Antibody substitutions against a Streptomyces stress-response barrel protein

The binder covers a mostly helical surface, edged by strand and loop, on a stress-response A/B barrel domain-containing protein from Streptomyces. All structures and binding effects here are computed estimates that only experiments could confirm.

Target sequence: MIRHTVLFRFRPEVDWSDARARAAEAATAGHPDHIEEILGWEFGRNMTERPVAYDFALIGTFADRGAVDRYLVHPDHVRGVELWKEIATWVVADFAVA

Starting antibody Fv: VH: QVQLQESGPGLVKPSQTLSLTCTVSGYSITDVARWNWIRQHPGKGLEWIGYIFFSGYTNYNPSLKSRVTISRDTSKNQFSLKLSSVTAADTAVYYCARREGLLDYWGQGTLVTVSS VL: DVVMTQSPLSLPVTLGQPASISCRSSQSLELYDGYLDLEWFQQRPGQSPRLLIYGASYRLSGVPDRFSGSGSGTDFTLKISRVEAEDVGVYYCYQNLESPYTFGQGTKLEIK

This is the structural model for those sequences.
């Protein structure tokens, strides 16, 4: 199985009071309802105030690399990316688990 | 089921303000989407003008930003383009289009000619 | 601004023959996760643009499988395996990576 890990950092002037940020969060939360490849889905807002901290974290579980690839191009995921890229940048780590 | 239709004057005099309205049916403009204006110059390609987001946030092409305003009237399910101080270079077919992840719903387009 | 350059600008094709359209961007269109933020549009005579391909290579639902997209980084290609009469029109590549979002100049496909 593969753990798909994403950390989002808001652009300047963006915080959780921004309606765009709430729409992006809602789109991410809804992906399991539309994307069958998702076997596990955990996410949340950052709760600490450290200089290195990002603003939002997502952890998805997938069967294999092919499942991750199909998820990335799924129309529902493309819609979510569209919302996030207006307000944030992000980093990704995908790693294998048993 | 989603339909977009541009409306407004087809002829505008130089230095005046170009004003167009997009009427949306089959989808609420307050639902999550970008509401775009895109234009096509005669004999040239397509140029993205800007959008208004469902929340009211706007994003404009920097080349037009000083002259452009995109607004909405949620009670009429409409969004609008105003382009001030027009010249002949602003003659184009103007499209409205919805982007909800993908830019796949477009209006029919309306020709606006800037001429004395 | 990201500049999108298409070639050829005019493409006469015999019915049933393949067609190939090239698009080059002035910078990479790759997002951090490898997604290519490149789209292809078709504009038939007298009609609005129609989305064909997103993510450089993924066909929108309802688009015939004779259309295919490929590419990486800054170089992208749209192919039509066998041109049909309904394929006449202008084809545009479009980057959605960063504002201002930009189109290529267009490639006019005609039946000769």
């Amino acid at each position: 199985m593969i753990r798909h890990t994403v950390l989002f950092r808001f652009r300047p002037e963006v915080d959780w009071s921004d309606a765009r940020a709430r729409a992006a969060e809602a789109a991410t939360a809804g992906h399991p309802d539309h994307i069958e490849e998702i076997l596990g889905w955990e996410f949340g807002r950052n709760m600490t105030e450290r200089p290195v901290a990002y603003d939002f974290a997502l952890i998805g579980t997938f069967a294999d690399r092919g499942a991750v690839d199909r998820y990335l191009v799924h129309p529902d995921h493309v819609r979510g990316v569209e919302l996030w890229k207006e307000i944030a940048t992000w980093v990704v780590a995908d790693f294998a688990v048993a | 089921q989603v339909q977009l239709q541009e409306s407004g004057p087809g002829l505008v005099k130089p230095s005046q303000t170009l004003s167009l309205t997009c009427t949306v049916s089959g989808y609420s403009i307050t639902d999550v989407a970008r509401w775009n204006w895109i234009r096509q110059h005669p004999g040239k390609g397509l140029e993205w003008i800007g959008y208004i987001f469902f929340s009211g946030y706007t994003n404009y092409n920097p080349s037009l930003k000083s002259r452009v305003t995109i607004s909405r009237d949620t009670s009429k399910n409409q969004f609008s383009l105003k382009l001030s101080s027009v010249t002949a270079a602003d003659t184009a077919v103007y499209y409205c289009a919805r982007r909800e992840g993908l830019l796949d719903y477009w209006g029919q387009g309306t020709l606006v000619t800037v001429s004395s | 601004d990201v500049v999108m350059t298409q070639s050829p600008l005019s493409l006469p094709v015999t019915l049933g023959q393949p067609a190939s359209i090239s698009c080059r961007s002035s910078q990479s269109l790759e997002l951090y996760d490898g997604y290519l933020d490149l789209e292809w549009f078709q504009q038939r005579p007298g009609q609005s643009p129609r989305l064909l391909i997103y993510g450089a290579s993924y066909r929108l639902s309802g688009v015939p499988d004779r259309f295919s997209g490929s590419g990486s980084g800054t170089d992208f290609t749209l192919k039509i395996s066998r041109v049909e009469a309904e394929d006449v029109g202008v084809y545009y590549c479009y980057q959605n990576l960063e504002s201002p979002y930009t189109f290529g100049q267009g490639t006019k496909l005609e039946i000769k």

Numbering runs sequentially along each chain, following no antibody scheme. Binder residues are marked VH or VL, and unmarked residues are the target's. Each trial is compared with the working design, the best so far.

Do VH Y57G and VL Y32L make a better binder? In CDR-H2, VH Tyr57 rests against Arg20, and in CDR-L1, VL Tyr32 lies against Thr89 and Trp90. No, the prediction is a poorer binder. No reliable pose emerges, so lost aromatic packing is only a possible cause.

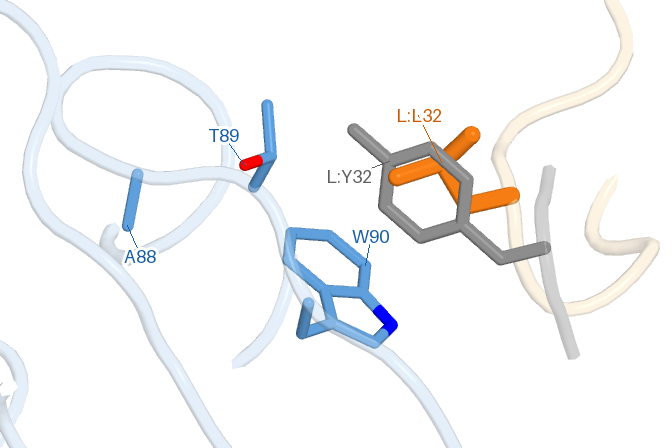
VL Y32L beside Ala88, Thr89 and Trp90, with the old side chain gray, the new one orange and target residues blue. Dashes in these pictures mark polar contacts in a single prediction; some don't hold up in repeat predictions, and the text doesn't count them.

Is binding tighter or looser after VL N96R and L97F in CDR-L3? VL Asn96 hydrogen-bonds to Glu82 and, through backbone, to Lys85, which VL Leu97 only grazes. Looser, the model predicts. The pose is uncertain, but a long arginine may be unable to reproduce asparagine's close hydrogen bonds.

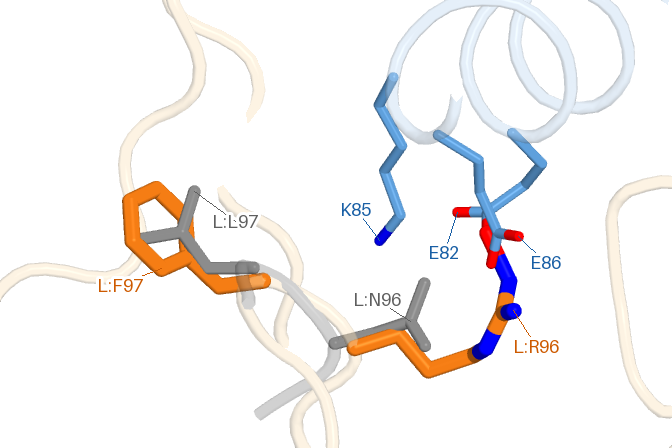
VL N96R and L97F near Glu82, Lys85 and Glu86.

How does VH F53Y alter the interaction? In CDR-H2, VH Phe53 touches Arg20 and Leu83. The predicted interaction is enhanced, and the substitution stays. The tyrosine meets Arg20 and Glu86, and VH Gly101 gains a backbone hydrogen bond to Glu82, though VL Tyr101 loses its bond to Glu86. A hydroxyl-bearing ring probably suits these charged neighbours.

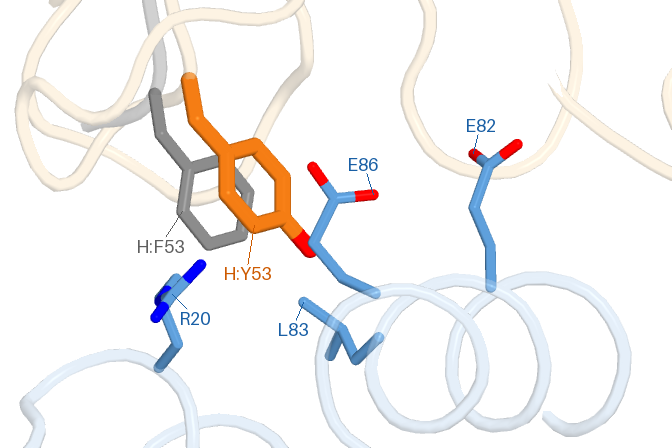
VH F53Y among Arg20, Glu82, Leu83 and Glu86.

Does binding go up, down or stay flat with VL Y32P and D37E in CDR-L1? VL Tyr32 contacts Trp90, and VL Asp37 forms a salt bridge with Lys85. Up, by prediction, and both are kept. Proline retains the Trp90 contact and may stiffen the loop, while the longer glutamate adds packing to the Lys85 bridge. Either could be responsible.

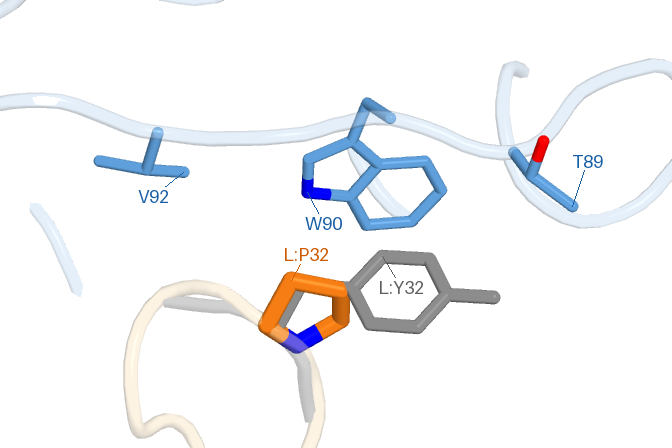
VL Y32P beside Thr89, Trp90 and Val92.

Would VL D33T and Y58N hurt the binder's grip? VL Asp33 in CDR-L1 touches Leu72, and VL Tyr58 in CDR-L2 leans on Val73. Yes, predicted binding weakens sharply. Without a dependable pose the cause is unclear, though polar asparagine seems a poor partner for valine.

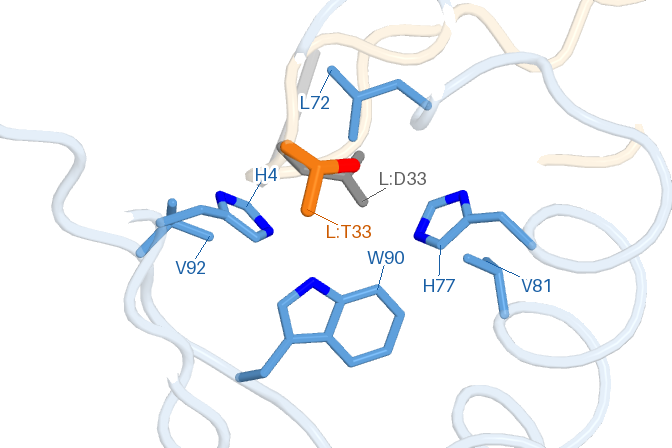
VL D33T with His4, Leu72, His77, Val81, Trp90 and Val92.

Are VH Y51K and VL L31R a gain or a loss? VH Tyr51 in CDR-H2 hydrogen-bonds to Glu86, and VL Leu31 in CDR-L1 nestles against Lys85 and Trp90. Seemingly a large loss, in the model. No pose can be trusted, but the pair removes a hydrogen-bonding ring and may put positive charge beside Lys85.

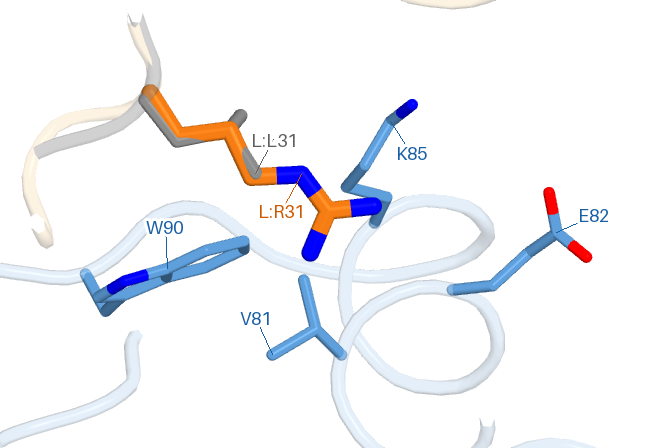
VL L31R laid onto the earlier design's pose, near Val81, Glu82, Lys85 and Trp90.

Do VH R34K and Y57F improve on the working design? In CDR-H1, VH Arg34 forms salt bridges with Glu82 and Glu86, while VH Tyr57 touches Arg20. No, this is predicted to be a poorer binder. Lysine keeps both bridges and phenylalanine keeps the Arg20 contact, so the direct contacts explain little. VH Tyr51 and VH Tyr53 lose packing against Glu86, which may matter.

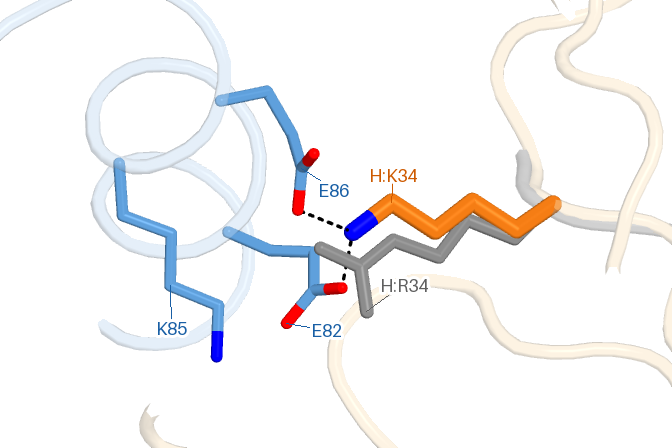
VH R34K facing Glu82, Lys85 and Glu86.

Tighter or looser binding after VH R34F and VL D33E? VH Arg34 bridges to Glu82 and Glu86, and VL Asp33 contacts Leu72. Tighter, according to the prediction, and both carry forward. Phenylalanine lies across Glu82, Leu83 and Glu86, while glutamate keeps Leu72 and reaches Trp90 with a hydrogen bond. Together they appear to outweigh the lost salt bridges, perhaps because exposed charge pairs must compete with water.

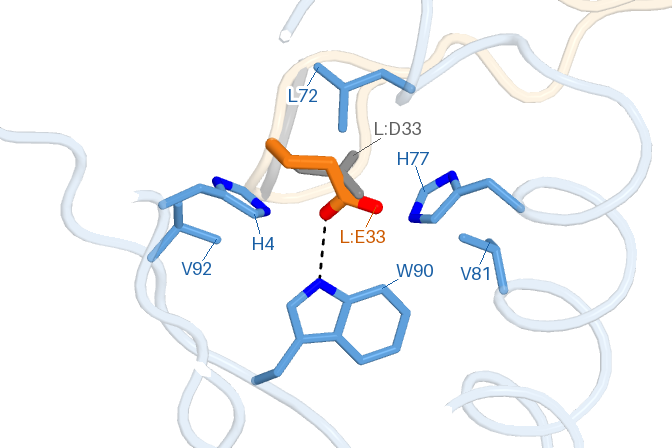
VL D33E with His4, Leu72, His77, Val81, Trp90 and Val92.

What do VH G101R and VL Y58F do to the interaction? In CDR-H3, VH Gly101 just brushes Val78, Arg79 and Glu82, while VL Tyr58 contacts Val73. The computed interaction is greatly diminished. No convincing pose is found, but arginine could crowd the helix and repel Arg79.

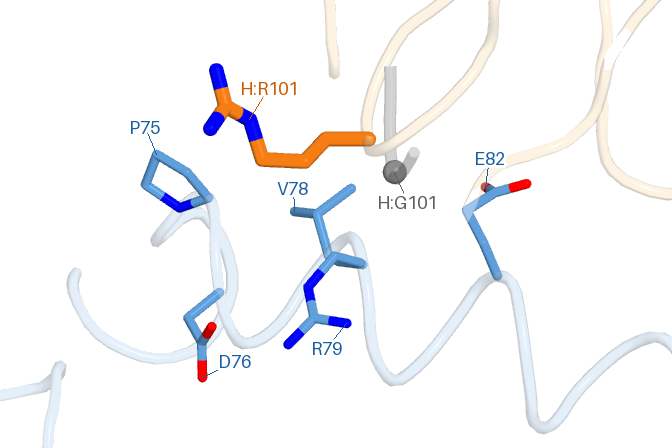
VH G101R near Pro75, Asp76, Val78, Arg79 and Glu82.

Up, down or flat for VH S55D and Y57R in CDR-H2? VH Ser55 skims Ala19 and Arg20, and VH Tyr57 sits against Arg20. Predicted binding goes up, and both join the working design. The new arginine forms a salt bridge with Asp18, and both new residues touch Arg20. Each also lies near a like charge, so they may work as a pair that complements Asp18 and Arg20.

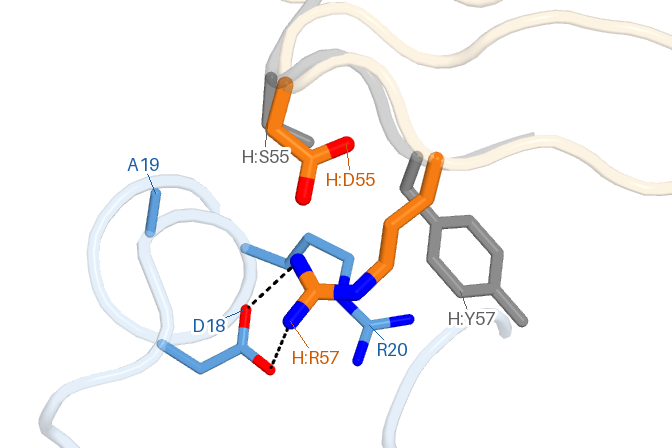
VH Y57R and S55D opposite Asp18, Ala19 and Arg20.

Would VH F54W and G101R weaken the hold on the target? VH Phe54 in CDR-H2 covers Ala19, Arg20 and Ala23, and VH Gly101 lightly meets Val78, Arg79 and Glu82. Yes, the model expects much weaker binding. Tryptophan keeps only Ala23, and arginine presses against Pro75, Val78 and Arg79. Extra bulk at either site may disturb the fit.

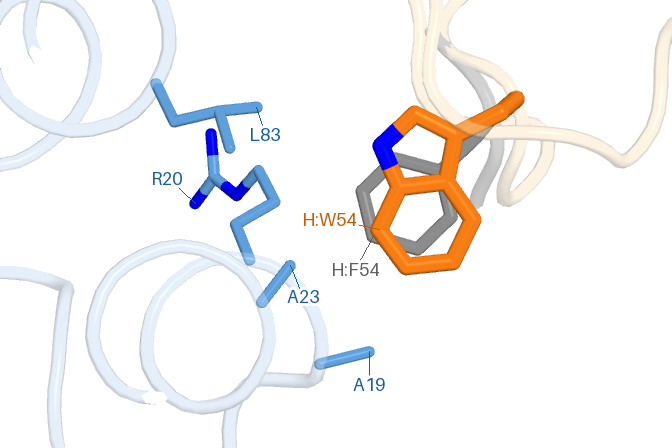
VH F54W beside Ala19, Arg20, Ala23 and Leu83.

Is it a gain or a loss to make VH F54S and D55L? VH Phe54 spans Ala19, Arg20 and Ala23, while VH Asp55 touches Arg20 close to Asp18. Seemingly a heavy loss of predicted binding. Serine makes no lasting contact, and leucine still meets Arg20 but cannot offset its charge. Uncovering the two alanines plausibly contributes.

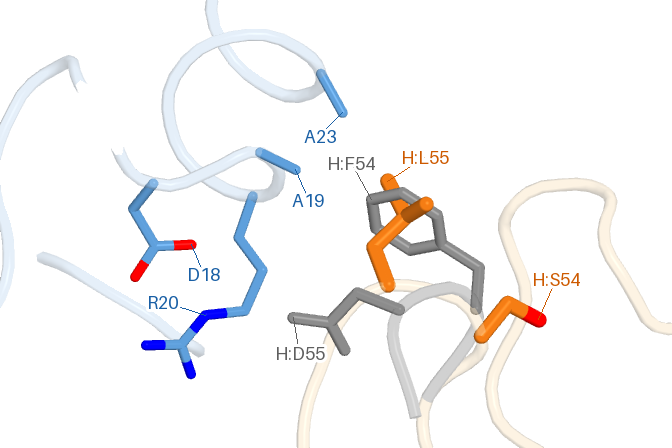
VH D55L and F54S near Asp18, Ala19, Arg20 and Ala23.

Is the binder better with VH G101E and VL E33M? VH Gly101 grazes the helix around Arg79, and VL Glu33 touches Leu72 and hydrogen-bonds to Trp90. No, it is predicted to be far poorer. Glutamate contacts Val78 and Arg79, and methionine adds His77 and Val81 but gives up the Trp90 bond. Hydrogen bonds to Val73 and Lys85 also vanish, suggesting that the added contacts disturb the fit elsewhere.

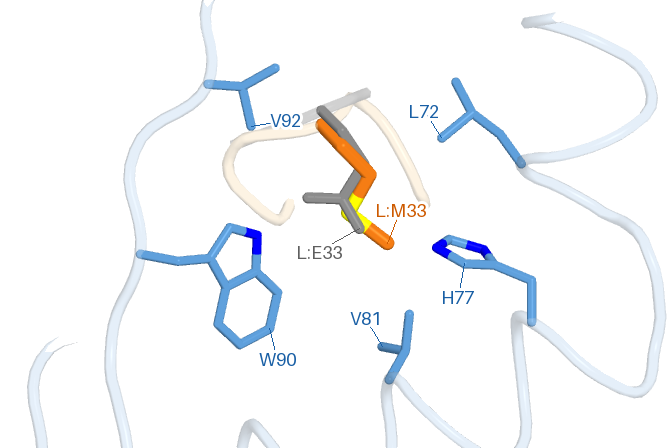
VL E33M among Leu72, His77, Val81, Trp90 and Val92.

Does VL L97Y tighten or loosen binding? VL Leu97 makes a backbone hydrogen bond to Lys85. Neither, really, in the prediction, so leucine stays. Tyrosine makes the same bond, which suggests that the side chain matters little here.

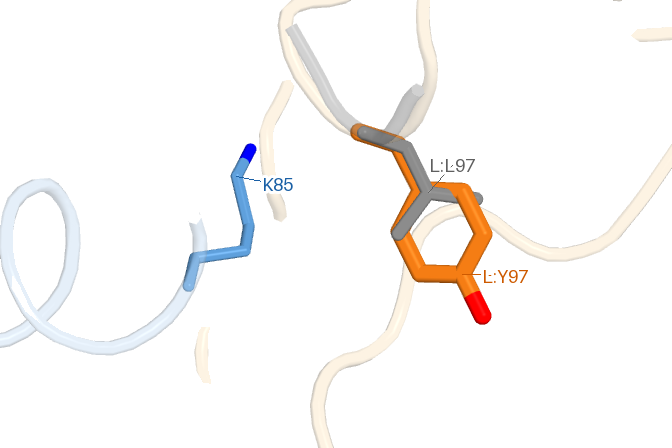
VL L97Y beside Lys85.

How does VL Y58V change the interaction? VL Tyr58 rests against Val73. The modelled interaction is enhanced, and valine is adopted. It keeps that contact, and VL Tyr35 now reaches Val73 too. A compact nonpolar side chain may let the neighbouring loop settle closer, which would also fit the earlier setbacks with polar asparagine and bulky phenylalanine, though each came with a second substitution.

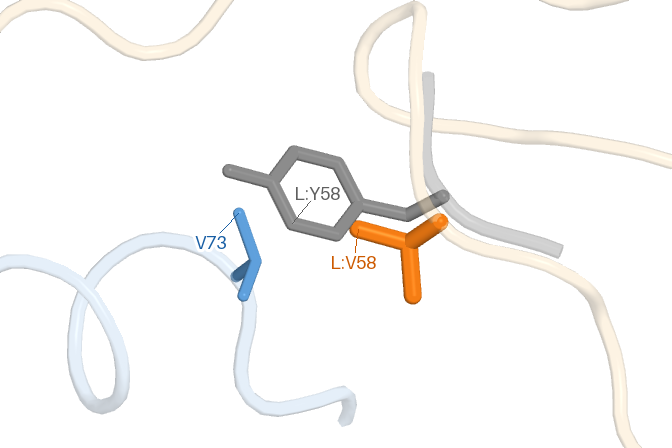
VL Y58V against Val73.

Does VH G101L send binding up, down or leave it flat? VH Gly101 makes only glancing contact with Val78, Arg79 and Glu82. Steeply down, the model predicts. Leucine meets Pro75, Val78 and Arg79, but VH Val32, VH Phe34 and VH Tyr53 each lose a contact. Since this substitution acts alone, and arginine and glutamate also appeared in much weaker variants, lack of room is a likelier cause than charge.

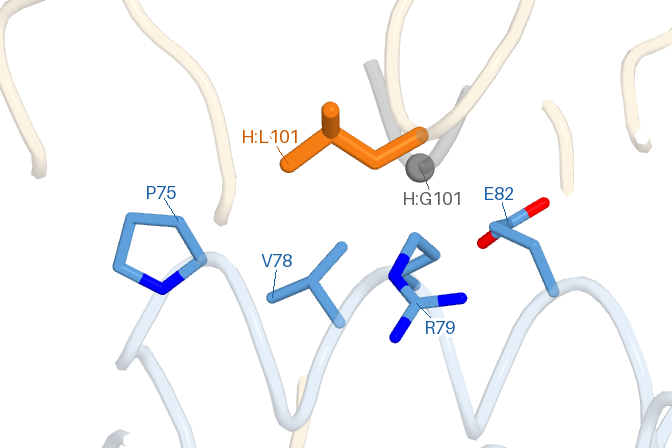
VH G101L near Pro75, Val78, Arg79 and Glu82.

The best design overall carries VH R34F, F53Y, S55D and Y57R with VL Y32P, D33E, D37E and Y58V. It is predicted to bind far better than the starting antibody, with a confidently modelled interface.

Final sequence: VH: QVQLQESGPGLVKPSQTLSLTCTVSGYSITDVAFWNWIRQHPGKGLEWIGYIYFDGRTNYNPSLKSRVTISRDTSKNQFSLKLSSVTAADTAVYYCARREGLLDYWGQGTLVTVSS VL: DVVMTQSPLSLPVTLGQPASISCRSSQSLELPEGYLELEWFQQRPGQSPRLLIYGASVRLSGVPDRFSGSGSGTDFTLKISRVEAEDVGVYYCYQNLESPYTFGQGTKLEIK

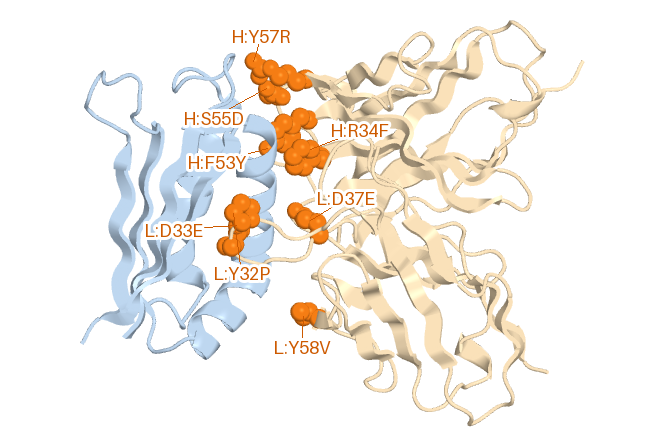
The whole final complex, with the target pale blue, the binder pale orange and side chains that differ from the start as orange spheres.

Along the helix bearing Glu82, Leu83 and Glu86, the predictions favor aromatic packing from VH Phe34 and VH Tyr53, with hydrogen bonds from VH Tyr51 and VL Asn96. Around Asp18, Arg20 and Ala23, they favor the ring of VH Phe54 beside the opposite charges of VH Asp55 and VH Arg57. Lys85 and Trp90 suit nonpolar contact from VL Leu31 and VL Pro32, with VL Glu37 supplying a salt bridge and VL Glu33 a hydrogen bond. Val73 suits a small hydrophobic partner at VL 58. Many of these preferences come from paired substitutions, so individual credit is uncertain.

The predictions argue most clearly against bulk at VH 101, where glycine leaves room for the helix. More tentatively, they discourage shrinking or enlarging VH Phe54, putting arginine near Lys85, and trading hydrogen bonds for extra contact.